The target was bacterial 6,7-dimethyl-8-ribityllumazine synthase.

Target sequence: MREIKGRMDASGKRFVVIVSRWNELVTSALLSGALDELARHGEPEVEVIHVPGAWEIPAAASAAIEKKPPSAILALGCILQGETPHAGNLAAEVGSALMRMQVEKHLPIAWGILTPDSVEQALDRAGLKHGNKGREAALAAIEMADLLGRL

Starting minibinder sequence: QSSEADVRAVRDLFVEIHYHGRERERRFAMLRTARSLRRRFAGDERLAALATILINRLLNLEAAQRAREAQ

Folding the sequences together gives this model.
Amino acid sequence: MREIKGRMDASGKRFVVIVSRWNELVTSALLSGALDELARHGEPEVEVIHVPGAWEIPAAASAAIEKKPPSAILALGCILQGETPHAGNLAAEVGSALMRMQVEKHLPIAWGILTPDSVEQALDRAGLKHGNKGREAALAAIEMADLLGRL
Amino acid sequence: QSSEADVRAVRDLFVEIHYHGRERERRFAMLRTARSLRRRFAGDERLAALATILINRLLNLEAAQRAREAQ
Repeated sequence: MREIKGRMDASGKRFVVIVSRWNELVTSALLSGALDELARHGEPEVEVIHVPGAWEIPAAASAAIEKKPPSAILALGCILQGETPHAGNLAAEVGSALMRMQVEKHLPIAWGILTPDSVEQALDRAGLKHGNKGREAALAAIEMADLLGRL
Repeated sequence: QSSEADVRAVRDLFVEIHYHGRERERRFAMLRTARSLRRRFAGDERLAALATILINRLLNLEAAQRAREAQ
């Protein structure tokens, strides 16, 4: 039996972090956690791309891949439920586009987009009480980047 | 380990800044509170990082307002 596992080692890898500006206080907290986690695992090369909202994340991801494919992408954002009649559709469309890119390009795109019901709920998942979703996305991106390099 | 009071203080300020950070008269007091919290959290890297994010947001809002007033 042969087991293949990714290591939590980002050394020598390059990451692209795409962060939306909408709900900027929350997404800044997500970004802070993601960058700190990346630095703790080998201080990889990191490029941060700022976009207006979650809707623009797939376009930025697509362009970044075409220019120079990274080892992985982190998608960071915050879509407040109930602030727009399209919040659920927005999250689903962004998720679908990013999932398709992962499969088609053989490239991990870690999901760090919150869909909270309130700003208070968002902060709980952005470093206050229940971990930091941006940090979690960084961990997944590091492991998957390393795993795919071993396949 | 952070106390419940420390967590509540950060949450309350975050919410206040989210809804009221553009109100210049309140921003000075918010900034003073955020800096006080960061000092209090010197031994708690997580809460200190959140307080730094709050400080930076308030400073950016003030800088943006000064830029608009200069036009």

The structures and binding changes alike came from computational modelling of the interface, not from measurement.

## Trial 1: positions 46 and 50

Binder helix 3 received two substitutions, R to W at position 46 and L to S at position 50. R46 had hydrogen-bonded to the backbone of target G127 and L128, and L50 had rested against L128. When both were introduced, the predicted complex was far weaker. No reliable binding geometry emerged. Lost hydrogen bonds or lost hydrophobic packing could have been responsible, and the starting design remained the parent.

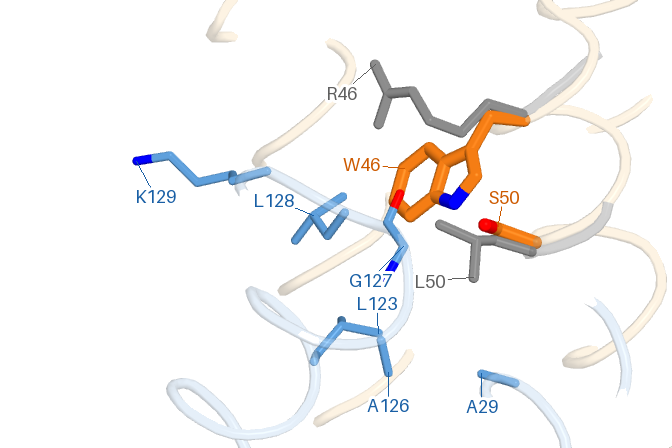
R to W at position 46 and L to S at position 50, overlaid on the parent's pose near target G127 and L128, with old side chains gray, new ones orange and target residues blue. In every panel, a dashed line is a polar contact in that particular model; the text goes by what most predictions agree on, which may be fewer bonds.

## Trial 2: position 45

E to D at position 45 shortened a helix 3 side chain that had formed a salt bridge with target R40. With aspartate in place, the binder was predicted to bind about as well as the parent. D45 made no lasting contact, suggesting that the bridge contributed little. The parent was kept.

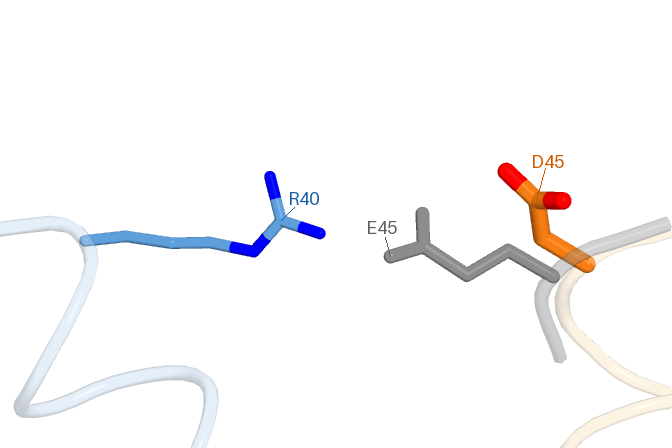
E to D at position 45, with target R40.

## Trial 3: positions 14 and 54

F to M at position 14 was paired with L to R at position 54. F14, in helix 1, had touched target L25, V26, V119 and L123, while L54, in helix 3, had met L25. Due to these substitutions, the modelled interaction was severely undermined, and both were dropped. The binder could not be placed reliably. Removing a ring and adding a charge could each have disturbed this hydrophobic patch.

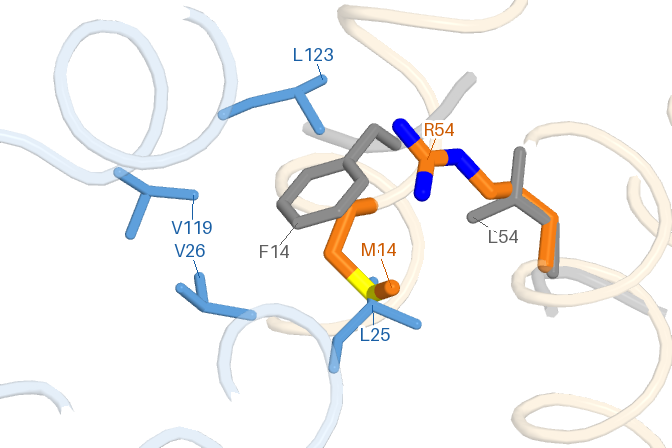
F to M at position 14 and L to R at position 54, overlaid on the parent's pose near target L25, V26, V119 and L123.

## Trial 4: position 11

R to Y at position 11 replaced a helix 1 arginine that had formed a salt bridge with target D124, touched E120 and L128, and lain near the similarly charged K129. The variant was predicted to be less able to bind and was set aside. Y11 still touched E120 and L128 but lacked the bridge, and binder F14 lost contact with target V26 and V119. A neutral ring probably suited this acidic site less well than arginine.

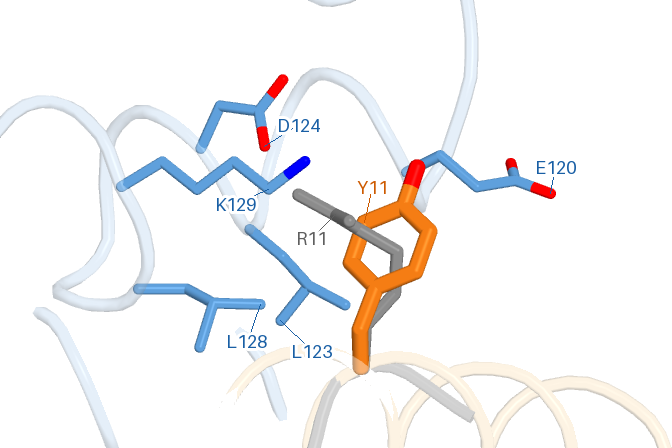
R to Y at position 11, with target E120, D124 and L128.

## Trial 5: positions 18 and 57

H to F at position 18, in helix 1, accompanied R to H at position 57, in helix 3. H18 had touched target V119, and R57 had paired with E24 and leaned on L25. When both were introduced, the predicted complex was tighter, and this variant became the parent. F18 reached target N23, L25, L80 and V119, while H57 kept L25 but gave up the salt bridge. Broader nonpolar packing was one possible reason, but the trial did not separate the substitutions.

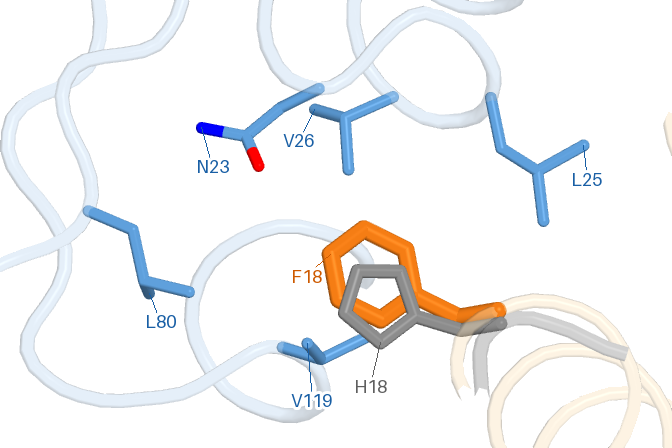
H to F at position 18, with target N23, L25, L80 and V119.

## Trial 6: position 53

I to V at position 53 trimmed a helix 3 residue that had lain against target S28, A29 and S32. With valine in place, the binder was expected to bind better, and the substitution was carried forward. V53 retained S28 and A29 but no longer reached S32. Small side chains let helices approach closely, so valine may have fitted this face more comfortably while still supplying a branched, nonpolar surface.

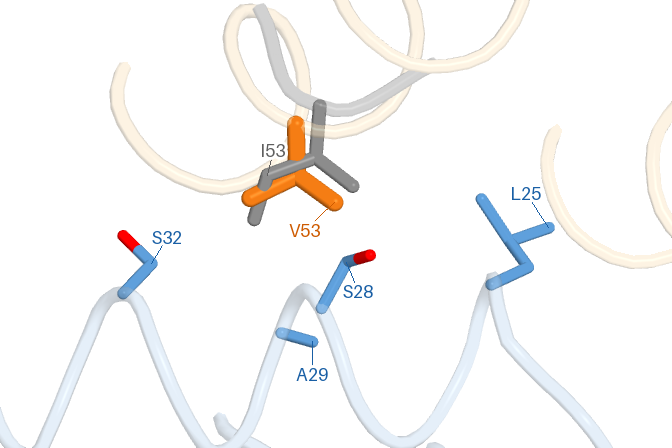
I to V at position 53, with target S28, A29 and S32.

## Trial 7: position 7

V to W at position 7 enlarged a helix 1 residue that had contacted target L128 and K129. Due to this substitution, the predicted interaction was greatly undermined, and valine stayed. W7 touched only L128, while binder V10 lost target L128 and binder R11 lost target L123. The bulky indole probably disturbed the seating of the helix against the target loop.

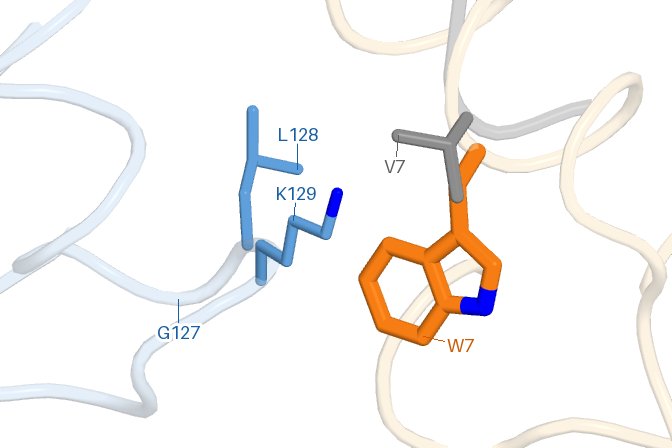
V to W at position 7, with target G127, L128 and K129.

## Trial 8: positions 14 and 53

F to H at position 14 was combined with V to A at position 53. F14 had covered target L25, V26, V119 and L123, and V53 had met S28 and A29. The variant was predicted to be far less able to bind and was discarded. Its position on the target was uncertain. A polar ring among hydrophobic residues, a gap left by alanine, or both might have caused the decline.

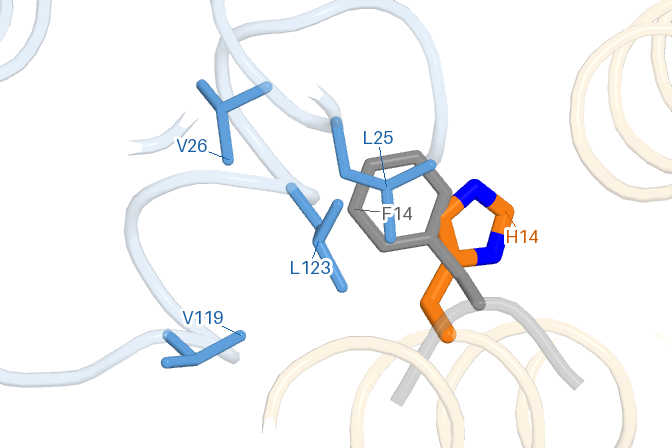
F to H at position 14, with target L25, V26, V119 and L123.

## Trial 9: position 18

F to H at position 18 restored the starting residue. In this parent, F18 had touched target N23, L25, V26 and V119. When histidine was reintroduced, the predicted complex was about as tight, and the parent kept F18. H18 touched only V119, with which binder F14 and Y19 lost contact. The wider reach of phenylalanine thus appeared dispensable. Position 57 may have mattered more in trial 5, although position 53 had changed in the meantime.

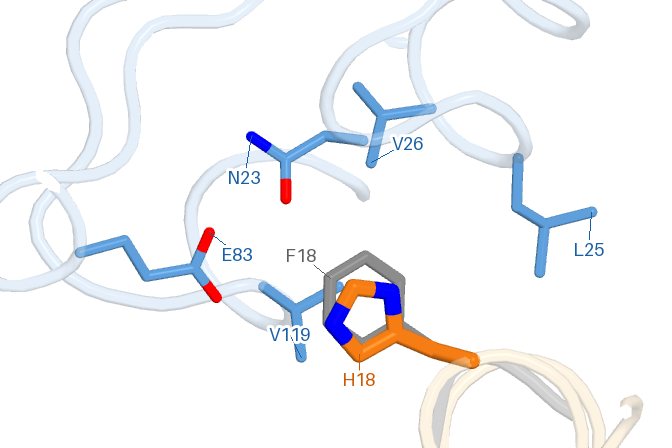
F to H at position 18, with target N23, L25, V26 and V119.

## Trial 10: position 46

R to K at position 46 altered a residue that had touched target G127 and hydrogen-bonded to the L128 backbone. With lysine in place, modelled binding was essentially the same, and R46 was retained. K46 reproduced those contacts, and binder L50 also reached G127. Either long, positively charged donor apparently could serve this loop.

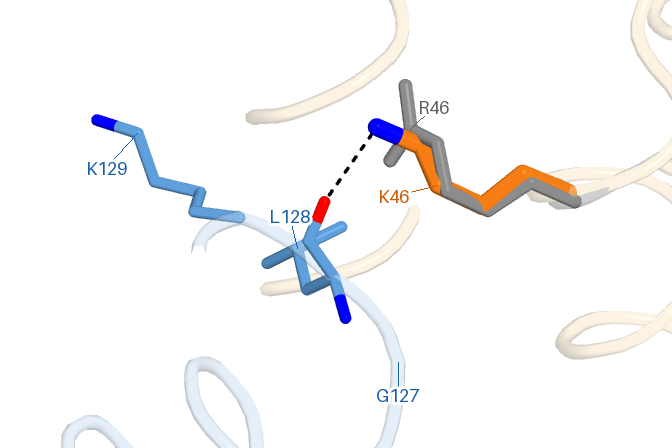
R to K at position 46, with target G127 and L128.

## Trial 11: positions 11 and 17

Helix 1 received R to Y at position 11 and I to V at position 17. R11 had bridged to target D124 and touched L123 and L128, while I17 had met L25. Owing to the pair, the computed interaction was undermined, and neither was kept. V17 still met L25, and Y11 touched E120, L123 and L128 without the bridge. Binder V7 and V10 lost target K129 and L128, respectively. Given trial 4, tyrosine was the likelier cause.

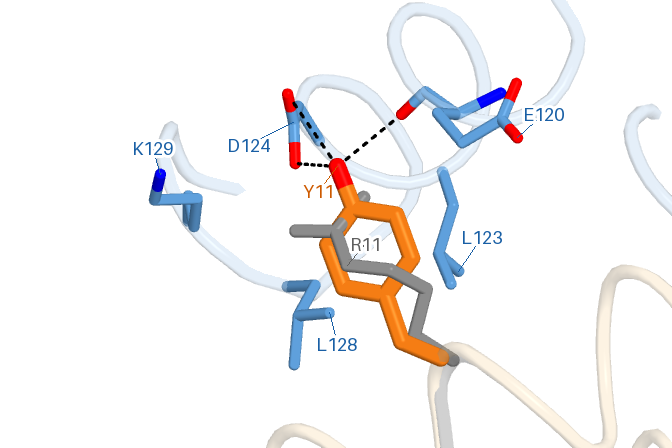
R to Y at position 11, with target E120, L123, D124 and L128.

## Trial 12: positions 11 and 18

R to K at position 11 came with F to M at position 18. R11 had engaged target L123, D124 and L128, and F18 had spanned N23, L25, V26 and V119. The variant was expected to be much less able to bind, so the parent stood. K11 kept the salt bridge and L128 but lost L123. M18 kept only L25 and V119, and binder Y19 lost V119. Preserving the charge was not enough here; reduced packing at either position, or both, may have been responsible.

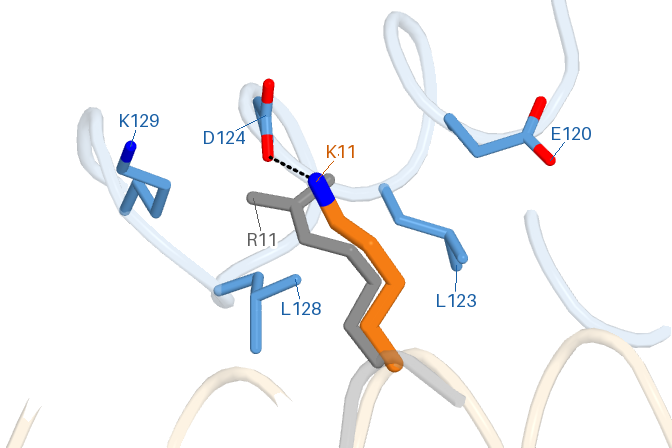
R to K at position 11, with target L123, D124 and L128.

## Trial 13: position 14

F to R at position 14 replaced the ring that had nestled among target L25, V26, V119 and L123. When arginine was introduced, the predicted complex was far weaker, and F14 stayed. No dependable arrangement was found. Burying a charge among nonpolar side chains is costly, and that cost, along with the missing ring, probably explained the result.

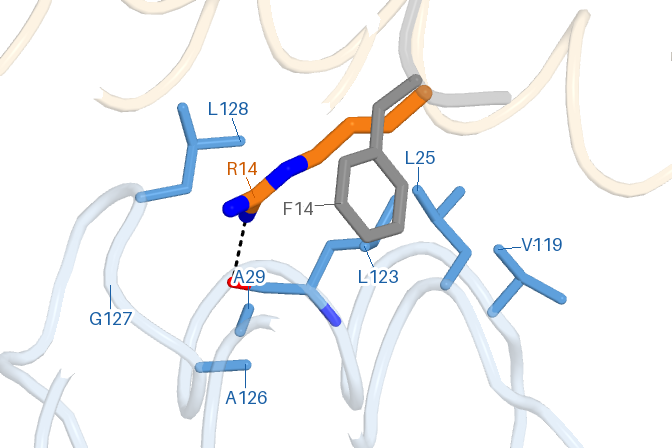
F to R at position 14, with target L25, V119, L123 and L128.

## Trial 14: position 17

I to V at position 17, now tested alone, shortened a side chain that had touched target L25. With valine in place, the binder was predicted to bind about equally well, and the parent was unchanged. V17 maintained the contact, and binder L50 gained target L123. This tolerance supported attributing the decline in trial 11 to tyrosine.

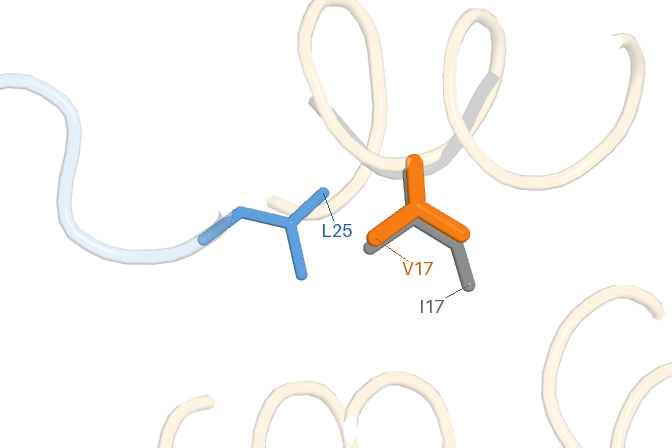
I to V at position 17, with target L25.

## Trial 15: positions 19 and 53

Y to I at position 19, in helix 1, was joined by V to A at position 53. Y19 had touched target V119, and V53 had touched S28 and A29. Due to these substitutions, the modelled interaction was badly undermined, and both were rejected. The new contacts could not be assigned with confidence. A53 had also featured in trial 8, suggesting that alanine was too small, but it was never tested alone.

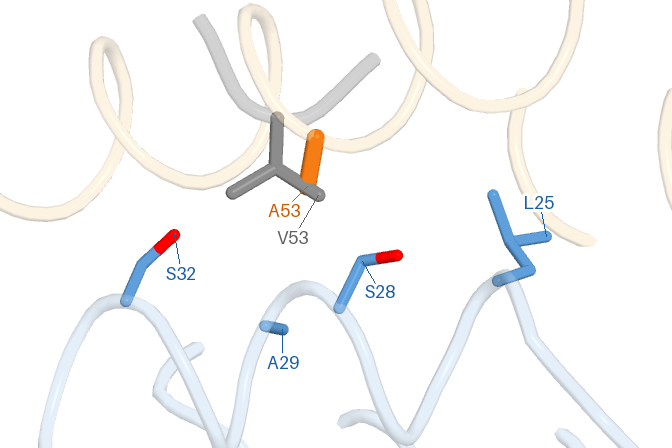
V to A at position 53, with target S28, A29 and S32.

## Trial 16: position 15

V to M at position 15 lengthened a helix 1 residue that had rested on target E120. The variant was predicted to be about as able to bind and was not adopted. M15 reached V119 as well as E120, and binder R46 gained a hydrogen bond to the target G127 backbone. However, binder F18 lost target N23 and binder Y19 lost target V119, so gains and losses may have cancelled.

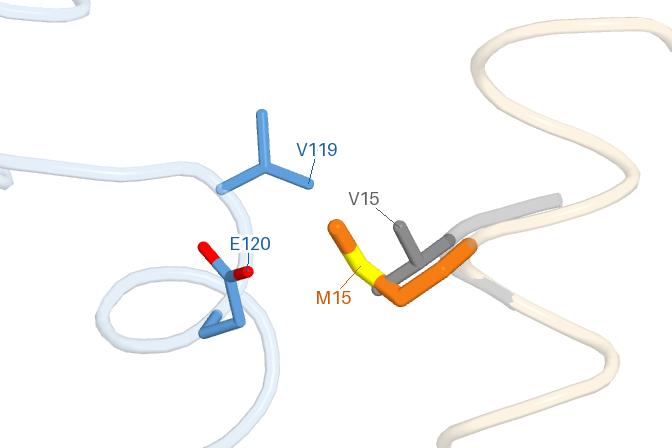
V to M at position 15, with target V119 and E120.

## Trial 17: position 54

L to M at position 54 changed a helix 3 residue that had sat against target L25. When methionine was introduced, the predicted complex was tighter, and the variant became the parent. M54 only grazed L25, while binder L50 gained target L123 and binder V7 lost target K129. A flexible, unbranched side chain may have eased the fit, but the contacts did not clearly explain the gain.

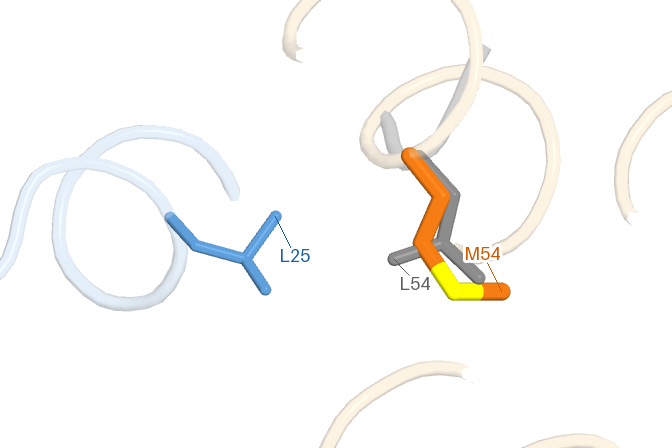
L to M at position 54, with target L25.

## Trial 18: position 45

E to N at position 45 removed a charge that had paired with target R40 while lying near the similarly charged D36. With asparagine in place, expected binding was about the same, and E45 was kept. N45 had no persistent partner on the target. As in trial 2, the bridge seemed expendable, perhaps because repulsion from D36 offset it.

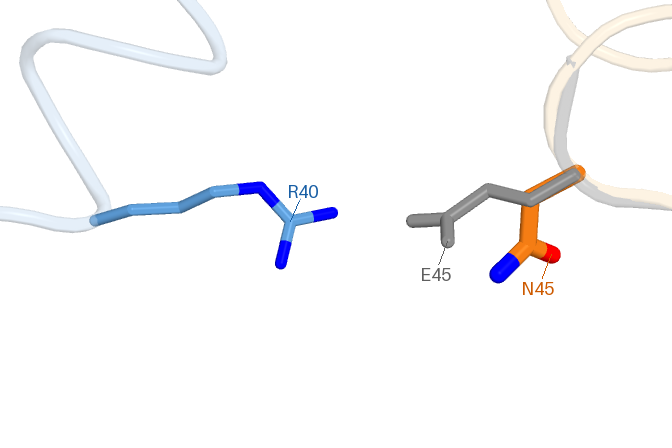
E to N at position 45, with target R40.

## Trial 19: positions 11 and 50

R to E at position 11 was coupled with L to K at position 50. Both old residues had touched target L123 and L128, and R11 had also bridged to D124. Owing to these substitutions, the predicted interaction was severely undermined, and neither was retained. No trustworthy placement resulted. Glutamate could have repelled D124, and lysine could have disrupted the leucine packing, but their effects were not separated.

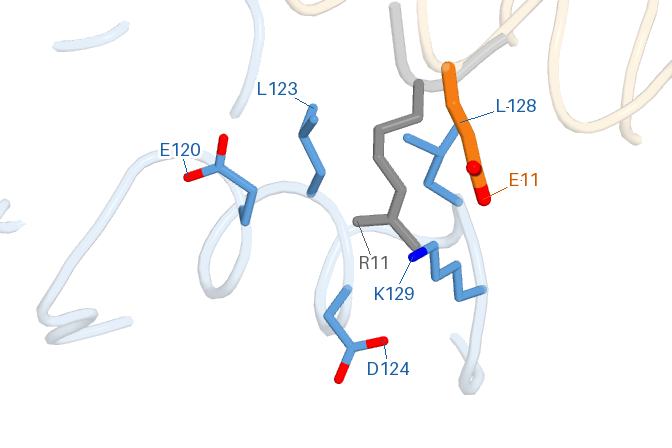
R to E at position 11, with target E120, L123, D124 and L128.

## The resulting design

The best design was that of trial 17, predicted to bind far better than the start. It carried H to F at position 18, I to V at position 53, L to M at position 54 and R to H at position 57.

Final sequence: QSSEADVRAVRDLFVEIFYHGRERERRFAMLRTARSLRRRFAGDERLAALATVMINHLLNLEAAQRAREAQ

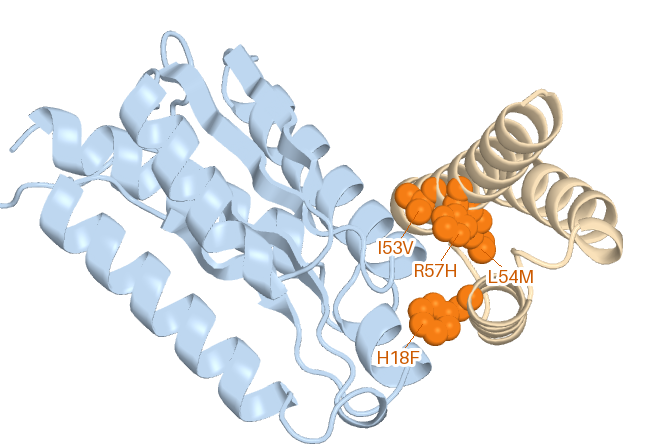
The whole final complex, with the target pale blue, the binder pale orange and side chains that differ from the start as orange spheres.

## What the predictions favored

The predictions favored a binder whose helices 1 and 3 covered the hydrophobic surface formed by target L25, V26, V119, L123 and L128. The central binder residues appeared to be the aromatic F14, the nonpolar L50, and R11, which combined packing with a salt bridge to target D124. Every variant altering one of them fared worse, although L50 was never changed alone.

Around these, fit seemed to matter more than bulk. Valine was preferred to tryptophan at binder position 7 and to isoleucine at 53, and methionine to leucine at 54. F18 and H57 were favored together, though histidine later served about as well at 18. The binder tolerated methionine at 15, valine at 17 and lysine at 46, and needed no salt bridge at 45.

The predictions argued against a large ring at position 7, tyrosine at 11 and arginine at 14. Less certainly, because the evidence came from paired substitutions, they also discouraged an acid at 11, polar or charged side chains at 50, alanine at 53 and a positive charge at 54.